# Pairing a minibinder with the strand edge of a cupin domain

An exposed β-strand edge poses two chemical problems at once. Its backbone needs hydrogen-bond partners in the right register, while the surrounding side chains, here mostly nonpolar with a few hydroxyls and carboxylates, need a complementary surface. This site belongs to a bacterial cupin type-2 domain-containing protein, and the binder is a 68-residue miniprotein.

Target sequence: MCRPAEDDEFASRENVRILESWNTETDRELSIARARLGPGDATESHYLEGITERYLVIQGTGMVRIGTLPPAEVGPGDVVFIPAGVVQQITNTGSEDLVFYCICTPAFEEDRYSGVTRPSQDESSDP

Starting binder: GLTPAERYERIAEALLASGLPADLVVRPGGELLFFESRKGEIHEFESDEPVTAEELEEILAAIARAAQ

Computed backbone of the complex, before any changes:
Amino acid sequence: MCRPAEDDEFASRENVRILESWNTETDRELSIARARLGPGDATESHYLEGITERYLVIQGTGMVRIGTLPPAEVGPGDVVFIPAGVVQQITNTGSEDLVFYCICTPAFEEDRYSGVTRPSQDESSDP
Amino acid sequence: GLTPAERYERIAEALLASGLPADLVVRPGGELLFFESRKGEIHEFESDEPVTAEELEEILAAIARAAQ
């Protein structure tokens, strides 16, 4: 049993707080991270090279934008399936924290992440 | 037949194989699916009920046509 410590949660360049739940050297098939966005916060628009991602929403409400597709509202219990290489962004549209698990196949690696500037309401520009 | 979960897996596999930009949201009682054809056309499937066998066939055919 793996139980991540809450004190290991960190702020990432995506304007999201991350707690890595499962990303090990011996299991490169899948990684799991918990993501948390405060009200009104949004991730950086980005894509993952060669990595398919799923968001499993646990708490709150959000708006997911994938490429040029229409935005989709998401809430607790929803699973968002995002193919590798597609630009993605999620915004907390609710009044409580938006909490979701990011499930990546294969396991997430930082060198697969590419940020993309979008014409949007994003506030943070930190890489 | 297939369970709804297995039908969503079939859809996800087809989307991955197609390489199309796509957004599949699976909800406790339904789904929302967008994908963009190679010609740039946006396709949408939305239901407040789990995907049926007939809907699966329709969606898979639409993905295949969109990827050509």

Every structure and every effect on binding described here comes from computational prediction, and none has been measured.

In the starting model, the binder's first strand pairs with the target, L24 bonding backbone to backbone with target F81 and V26 with target V79. Between them, binder V25 rests against target V74, D78 and V80. The binder's first helix covers target F81 and P83, and its second and third strands meet the target loop formed by T68, L69 and P70. Each mutant is compared with the parent, the leading design at that point.

## L16E, D23F and L32Y

Together, these mutations are predicted to stabilize the complex. In the binder's first helix, L16 lies against target F81 and P83. Glutamate keeps that contact and adds hydrogen bonds to target T52 and the backbone of A84. On the first strand, binder D23 meets only target I66, whereas phenylalanine reaches across V64, I66, L69 and A72, a nonpolar patch that should suit a ring better than a carboxylate.

On the second strand, binder Y32 lacks the steady hold that leucine has on target A72, and binder P28 slips away from target G77. The gains at 16 and 23 are plausible causes, but their shares cannot be separated. All three mutations are carried forward.

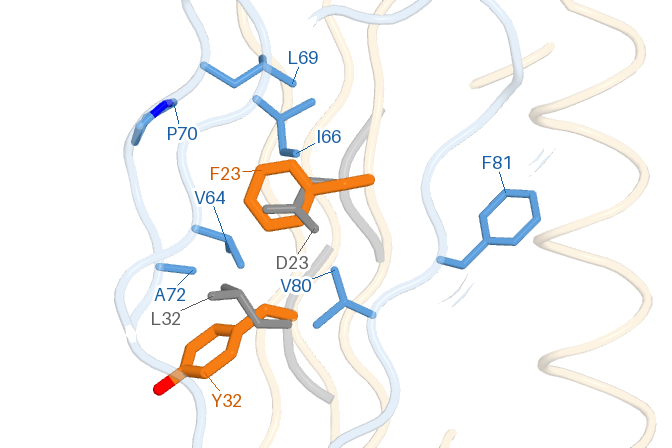
D23F and L32Y beside target V64, I66, L69 and A72, with old side chains in gray, new ones in orange and target residues in blue. Each close-up shows one of several predicted models, with close polar atoms joined by dashes; some don't hold up in repeat predictions, and the text doesn't count them.

## E31A

The modelled interaction gets stronger with E31A. Neither glutamate nor alanine at this second-strand position makes lasting contact with the target, so the contacts do not explain the gain. Removing a negative charge near an acidic target could contribute, though that is conjecture. A31 joins the parent.

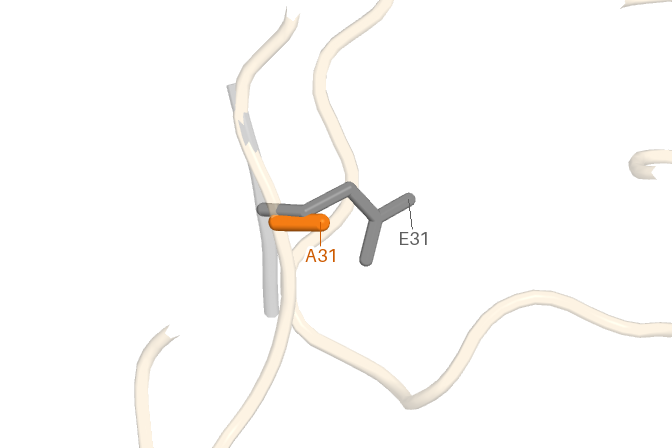
E31A, with no target residue close enough to draw.

## E58R

E58R leaves predicted binding about the same. The position lies in the binder's second helix, and neither side chain engages the target. Even a charge reversal seems to matter little here, and the parent keeps E58.

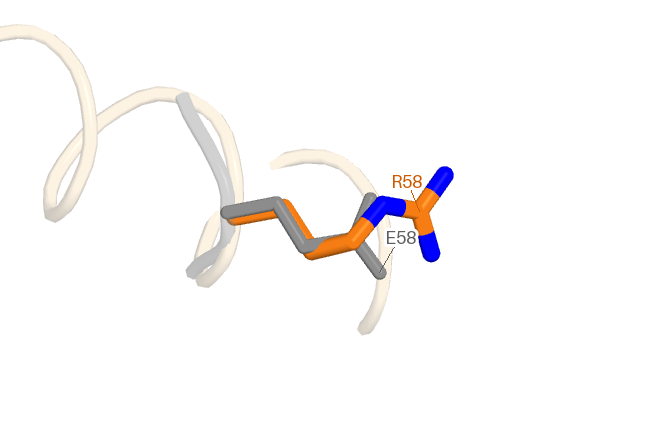
E58R, shown without target residues because none is nearby.

## A12G, E16T and E36L

This combination is expected to hurt. In the first helix, glycine gives up most of the contact between binder A12 and target F81, and threonine at 16 loses the hydrogen bond to target T52, only grazing that surface. On the second strand, leucine cannot reproduce the hydrogen bond from binder E36 to target T68. Any of these losses could matter, as could glycine's tendency to loosen a helix. None of the mutations is kept.

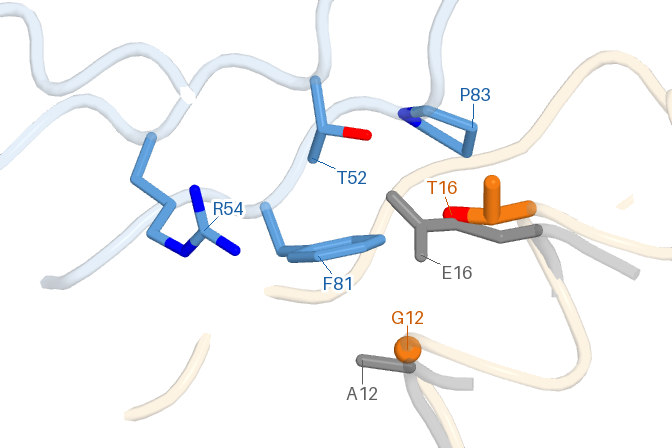
E16T and A12G near target T52, R54, F81 and P83.

## E55Q

No real change in affinity is predicted for E55Q. It swaps a carboxylate for an amide in the binder's second helix, where neither group has a steady target partner. The parent stays as it is.

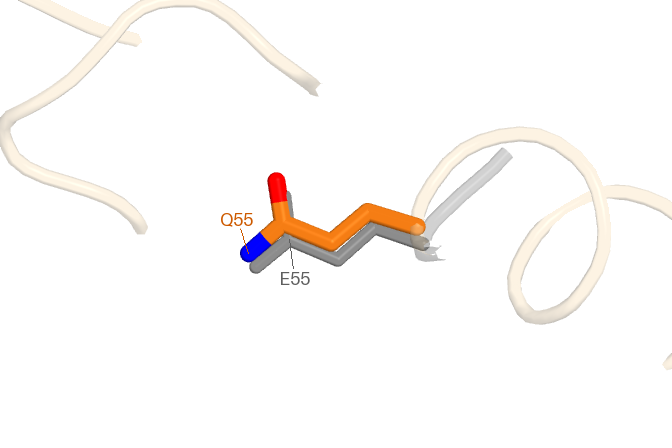
E55Q, with no target residue within drawing range.

## E36R

The E36R mutant is predicted to bind worse. Binder E36 hydrogen-bonds to target T68, and arginine also does so, adding a bond to that residue's backbone. Lost hydrogen bonding therefore cannot explain the result. The opposite charge or greater bulk may suit the surroundings less well, and glutamate is retained.

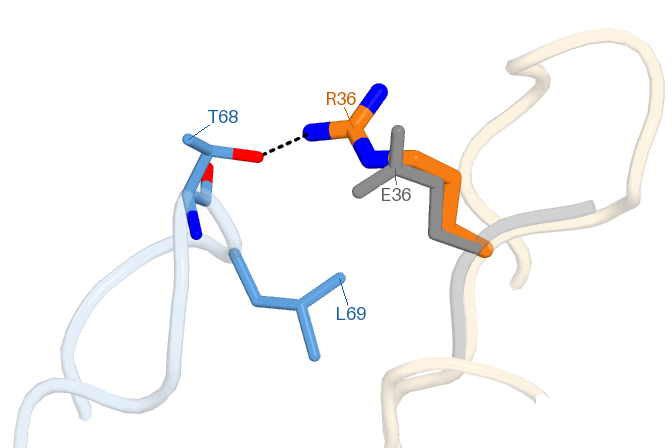
E36R next to target T68 and L69.

## R27P

R27P is expected to reduce affinity sharply. At the end of the first strand, binder R27 lies along target D78, forms a salt bridge with it and hydrogen-bonds to the backbone of target E73. The mutant cannot be placed reliably on the target, so its contacts are unknown. Proline can supply neither polar interaction, and its constrained backbone may also disturb the strand pairing next door. R27 stays.

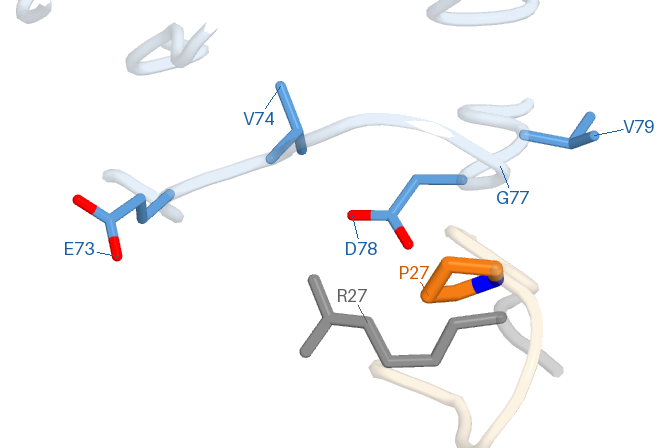
R27P laid onto the earlier design's pose, near target E73, V74, G77, D78 and V79.

## F23H

With F23H, the modelled interaction gets much weaker. Binder F23 covers target I66, L69 and A72, but the histidine mutant settles into no dependable binding arrangement. Imidazole is smaller and more polar, and its nitrogens would find few partners among these side chains. Alongside the earlier replacement of aspartate, this suggests that the patch calls for hydrophobicity as well as a flat ring. Phenylalanine remains.

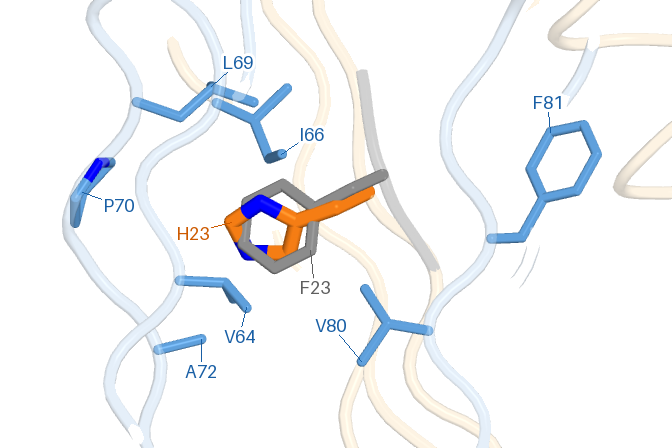
F23H with target V64, I66, L69 and A72 among the surrounding residues.

## L15W, F34Y and E36W

These three mutations are predicted to destabilize the complex severely. In the parent, binder L15 reaches from the first helix to target F81, F34 lies against target L69 and P70 from the second strand, and E36 bonds to target T68. Every replacement is larger, and the mutant's placement is too uncertain to interpret. Crowding is a reasonable guess, but this mutant cannot show where it arises. The set is discarded.

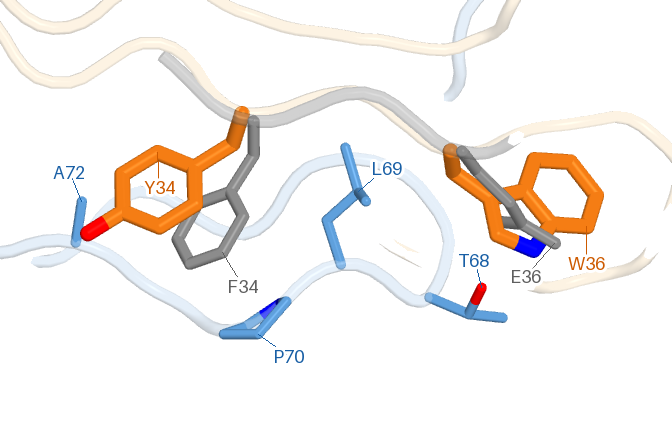
E36W and F34Y laid onto the earlier design's pose, beside target T68, L69, P70 and A72.

## E36D

E36D is expected to hurt considerably. Aspartate preserves the charge but is shorter by a methylene, and it only brushes target T68 and L69, without the hydrogen bond. Since arginine keeps that bond and still fares worse than the parent, binder position 36 seems to need glutamate's particular combination of reach and chemistry. E36 is kept.

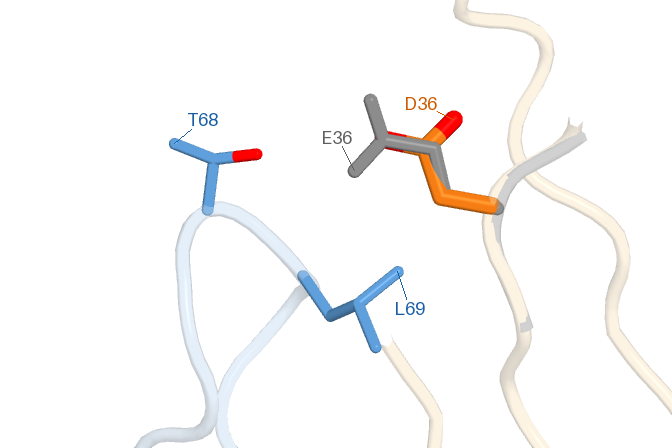
E36D facing target T68 and L69.

## A22G, P28I and Y32A

Much worse binding is predicted for this mutant. Binder A22, at the start of the first strand, skims target I66, L69, P83 and V86, while glycine retains only a faint contact with L69. In the loop after that strand, isoleucine trades the light touch of binder P28 on target G77 for an equally light one on D78.

Binder Y32, which rests on target A72 in the current parent, loses that contact as alanine, and binder L15 also leaves target F81. Added backbone flexibility at 22 and 28 may compound the thinner packing, but no single cause is isolated. The parent is unchanged.

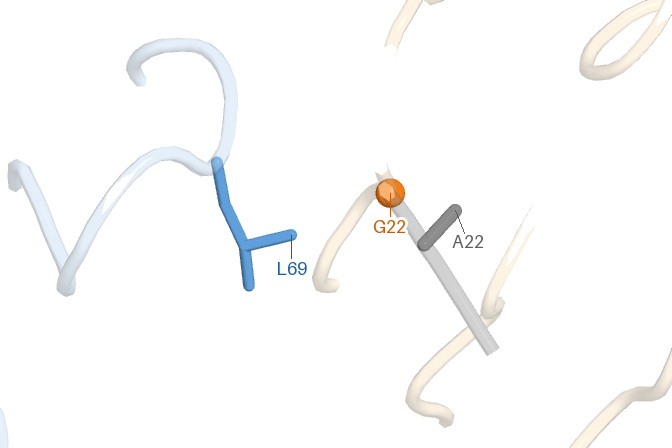
A22G near target L69, with the old binder laid onto the new pose.

## A12Q

A large drop in affinity is expected from A12Q. Glutamine still meets target F81, as binder A12 does, and gains a hydrogen bond to target R54, so the contacts alone do not account for the drop. Perhaps the longer side chain fits poorly between the helix and the target, at a cost the new bond cannot repay. Alanine stays.

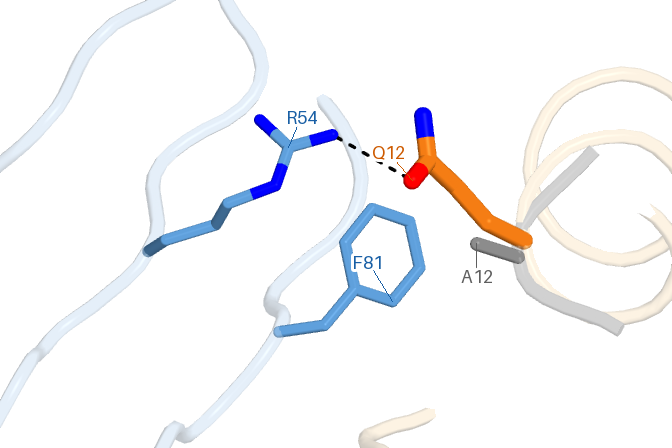
A12Q with target R54 and F81.

## L15W

On its own, L15W is predicted to destabilize the complex greatly. Binder L15 sits against target F81, whereas the tryptophan mutant yields no trustworthy docked structure. The indole may be too large for the space beside that ring. This mutation would be enough to explain the earlier result with F34Y and E36W, leaving their own effects unresolved. It is not adopted.

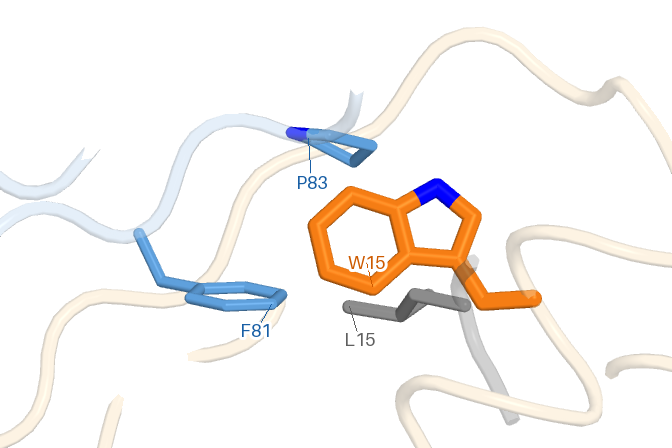
L15W beside target F81 and P83.

## L20I, R27H and F34I

The modelled interaction gets weaker when these are combined. Binder L20, in the loop after the first helix, makes glancing contact with target V86, which isoleucine does not sustain. Histidine at 27 still touches and hydrogen-bonds to target D78, but lacks the salt bridge and the bond to the target E73 backbone.

Binder I34 keeps phenylalanine's contacts with target L69 and P70, although binder I42 loses both, and binder P28 regains target G77. The weaker anchoring at 27 fits the proline result, but remains only one possible cause. All three mutations are dropped.

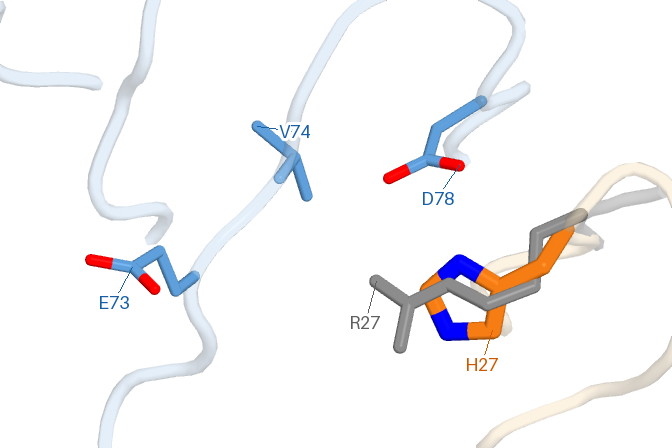
R27H near target E73, V74 and D78.

## V26L

V26L is expected to reduce affinity. The backbone hydrogen bond from binder position 26 to target V79 survives, so the contacts offer no direct explanation. Valine's β-branched side chain generally favors strands more than leucine's does, and may better support the pairing. The parent keeps V26.

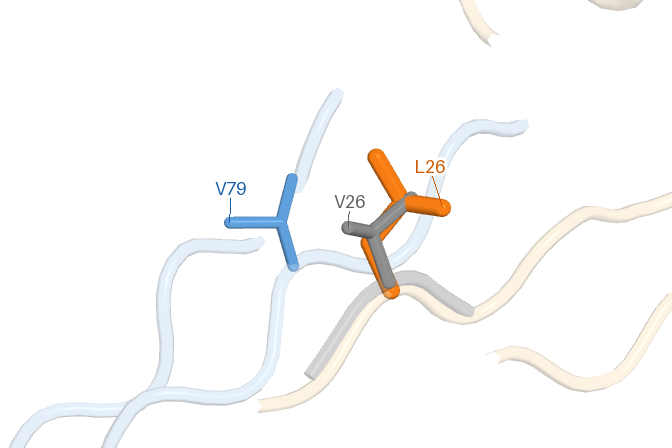
V26L opposite target V79.

## L15V

Shortening the side chain through L15V is predicted to weaken the interaction. Binder V15 contacts target P83 in place of F81, and valine is also less suited to a helix. With tryptophan disfavored too, leucine appears to have the right size to reach target F81 without crowding it. L15 is retained.

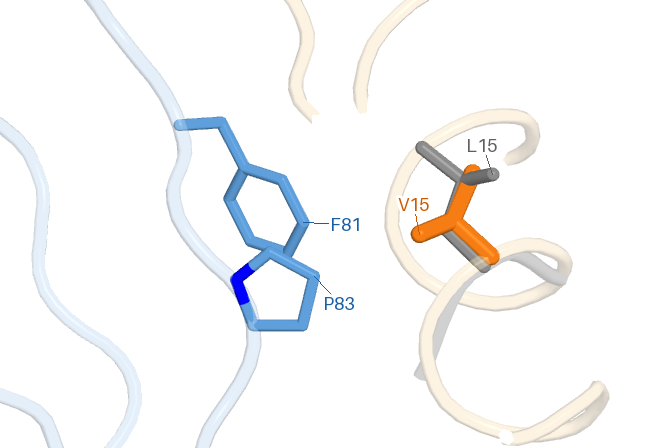
L15V alongside target F81 and P83.

## F34A

F34A is expected to enhance affinity substantially. Binder F34 lies against target L69 and P70, while alanine touches only L69. Elsewhere, binder P28 comes back into contact with target G77.

One reading is that the ring props the binder's sheet away from the target loop, and that removing it lets the interface settle. The tyrosine and isoleucine mutants are compatible with this, though both carry other mutations. The regained P28 contact is unlikely to be the whole story, since it also appears in the mutant containing F34I. A34 is carried forward.

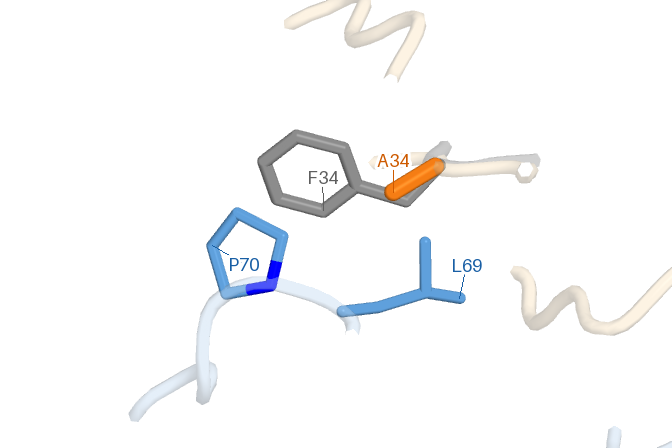
F34A against target L69 and P70.

## I42V

The I42V mutant is predicted to bind about as well as its parent. From the binder's third strand, both isoleucine and valine reach target L69 and P70, so the extra carbon appears dispensable. With no clear gain, I42 stays.

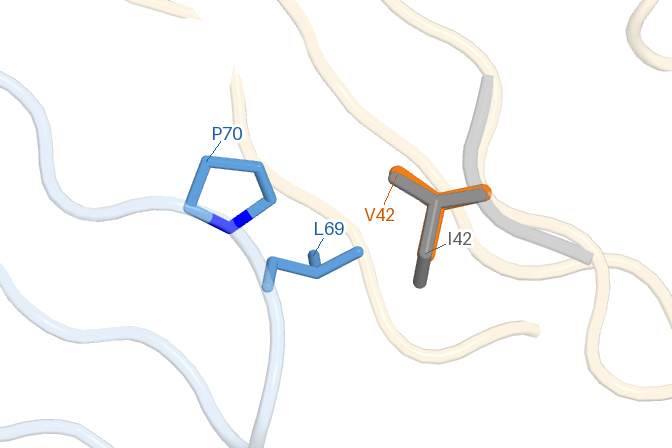
I42V next to target L69 and P70.

## Y32F

Y32F makes little difference to the modelled interaction. Either ring rests on target A72, suggesting that the tyrosine hydroxyl contributes little. Binder F23 picks up target V64, while binder E16 loses its hydrogen bond to the target A84 backbone. The parent keeps Y32.

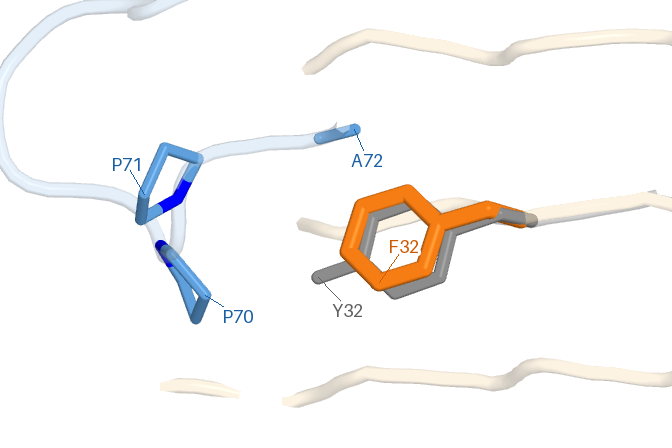
Y32F near target P70, P71 and A72.

## The resulting design

The best design overall carries L16E, D23F, E31A, L32Y and F34A. It is predicted to bind far better than the starting binder, with a confidently modelled interface. The original strand pairing persists, and binder E44 now joins I42 against target P70.

Final binder: GLTPAERYERIAEALEASGLPAFLVVRPGGAYLAFESRKGEIHEFESDEPVTAEELEEILAAIARAAQ

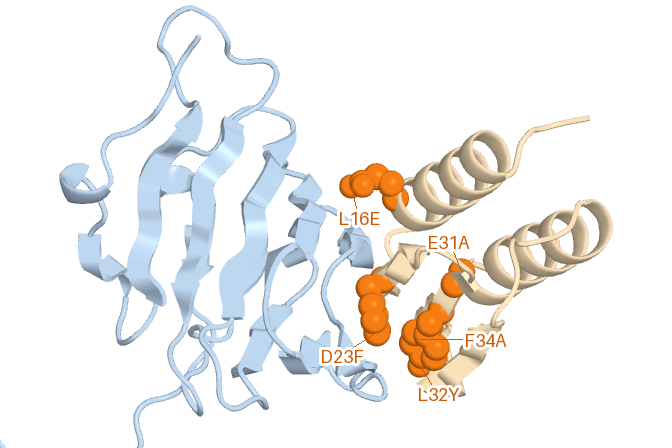
The whole final complex, with the target in pale blue, the binder in pale orange and side chains that differ from the start as orange spheres.

## What this target wants

The predictions favor a binder strand paired with target V79 and F81 through positions 26 and 24, with valine preferred to leucine at 26. They favor phenylalanine at binder 23, over the nonpolar patch of target I66, L69 and A72, and arginine at 27 to engage target D78 and the E73 backbone. Around target F81, the preferred binder residues are a small alanine at 12 and a medium-sized leucine at 15. Glutamate at 16 offers hydrogen bonds to target T52 and A84, although its benefit is never isolated.

Along the target's T68–P70 loop, the models prefer glutamate at binder 36 and alanine at 34, while accepting isoleucine or valine at 42. Tyrosine and phenylalanine serve equally at binder 32, and alanine is favored at 31 for reasons the contacts leave open. Binder positions 55 and 58 appear indifferent to the mutations tried.

The predictions argue against a polar ring at binder 23, proline at 27, glutamine at 12, tryptophan or valine at 15, and aspartate or arginine at 36. More broadly, they favor fit over added contact: extra hydrogen bonds at 12 and 36 accompany weaker predicted binding, while the largest predicted gain comes from trimming a side chain.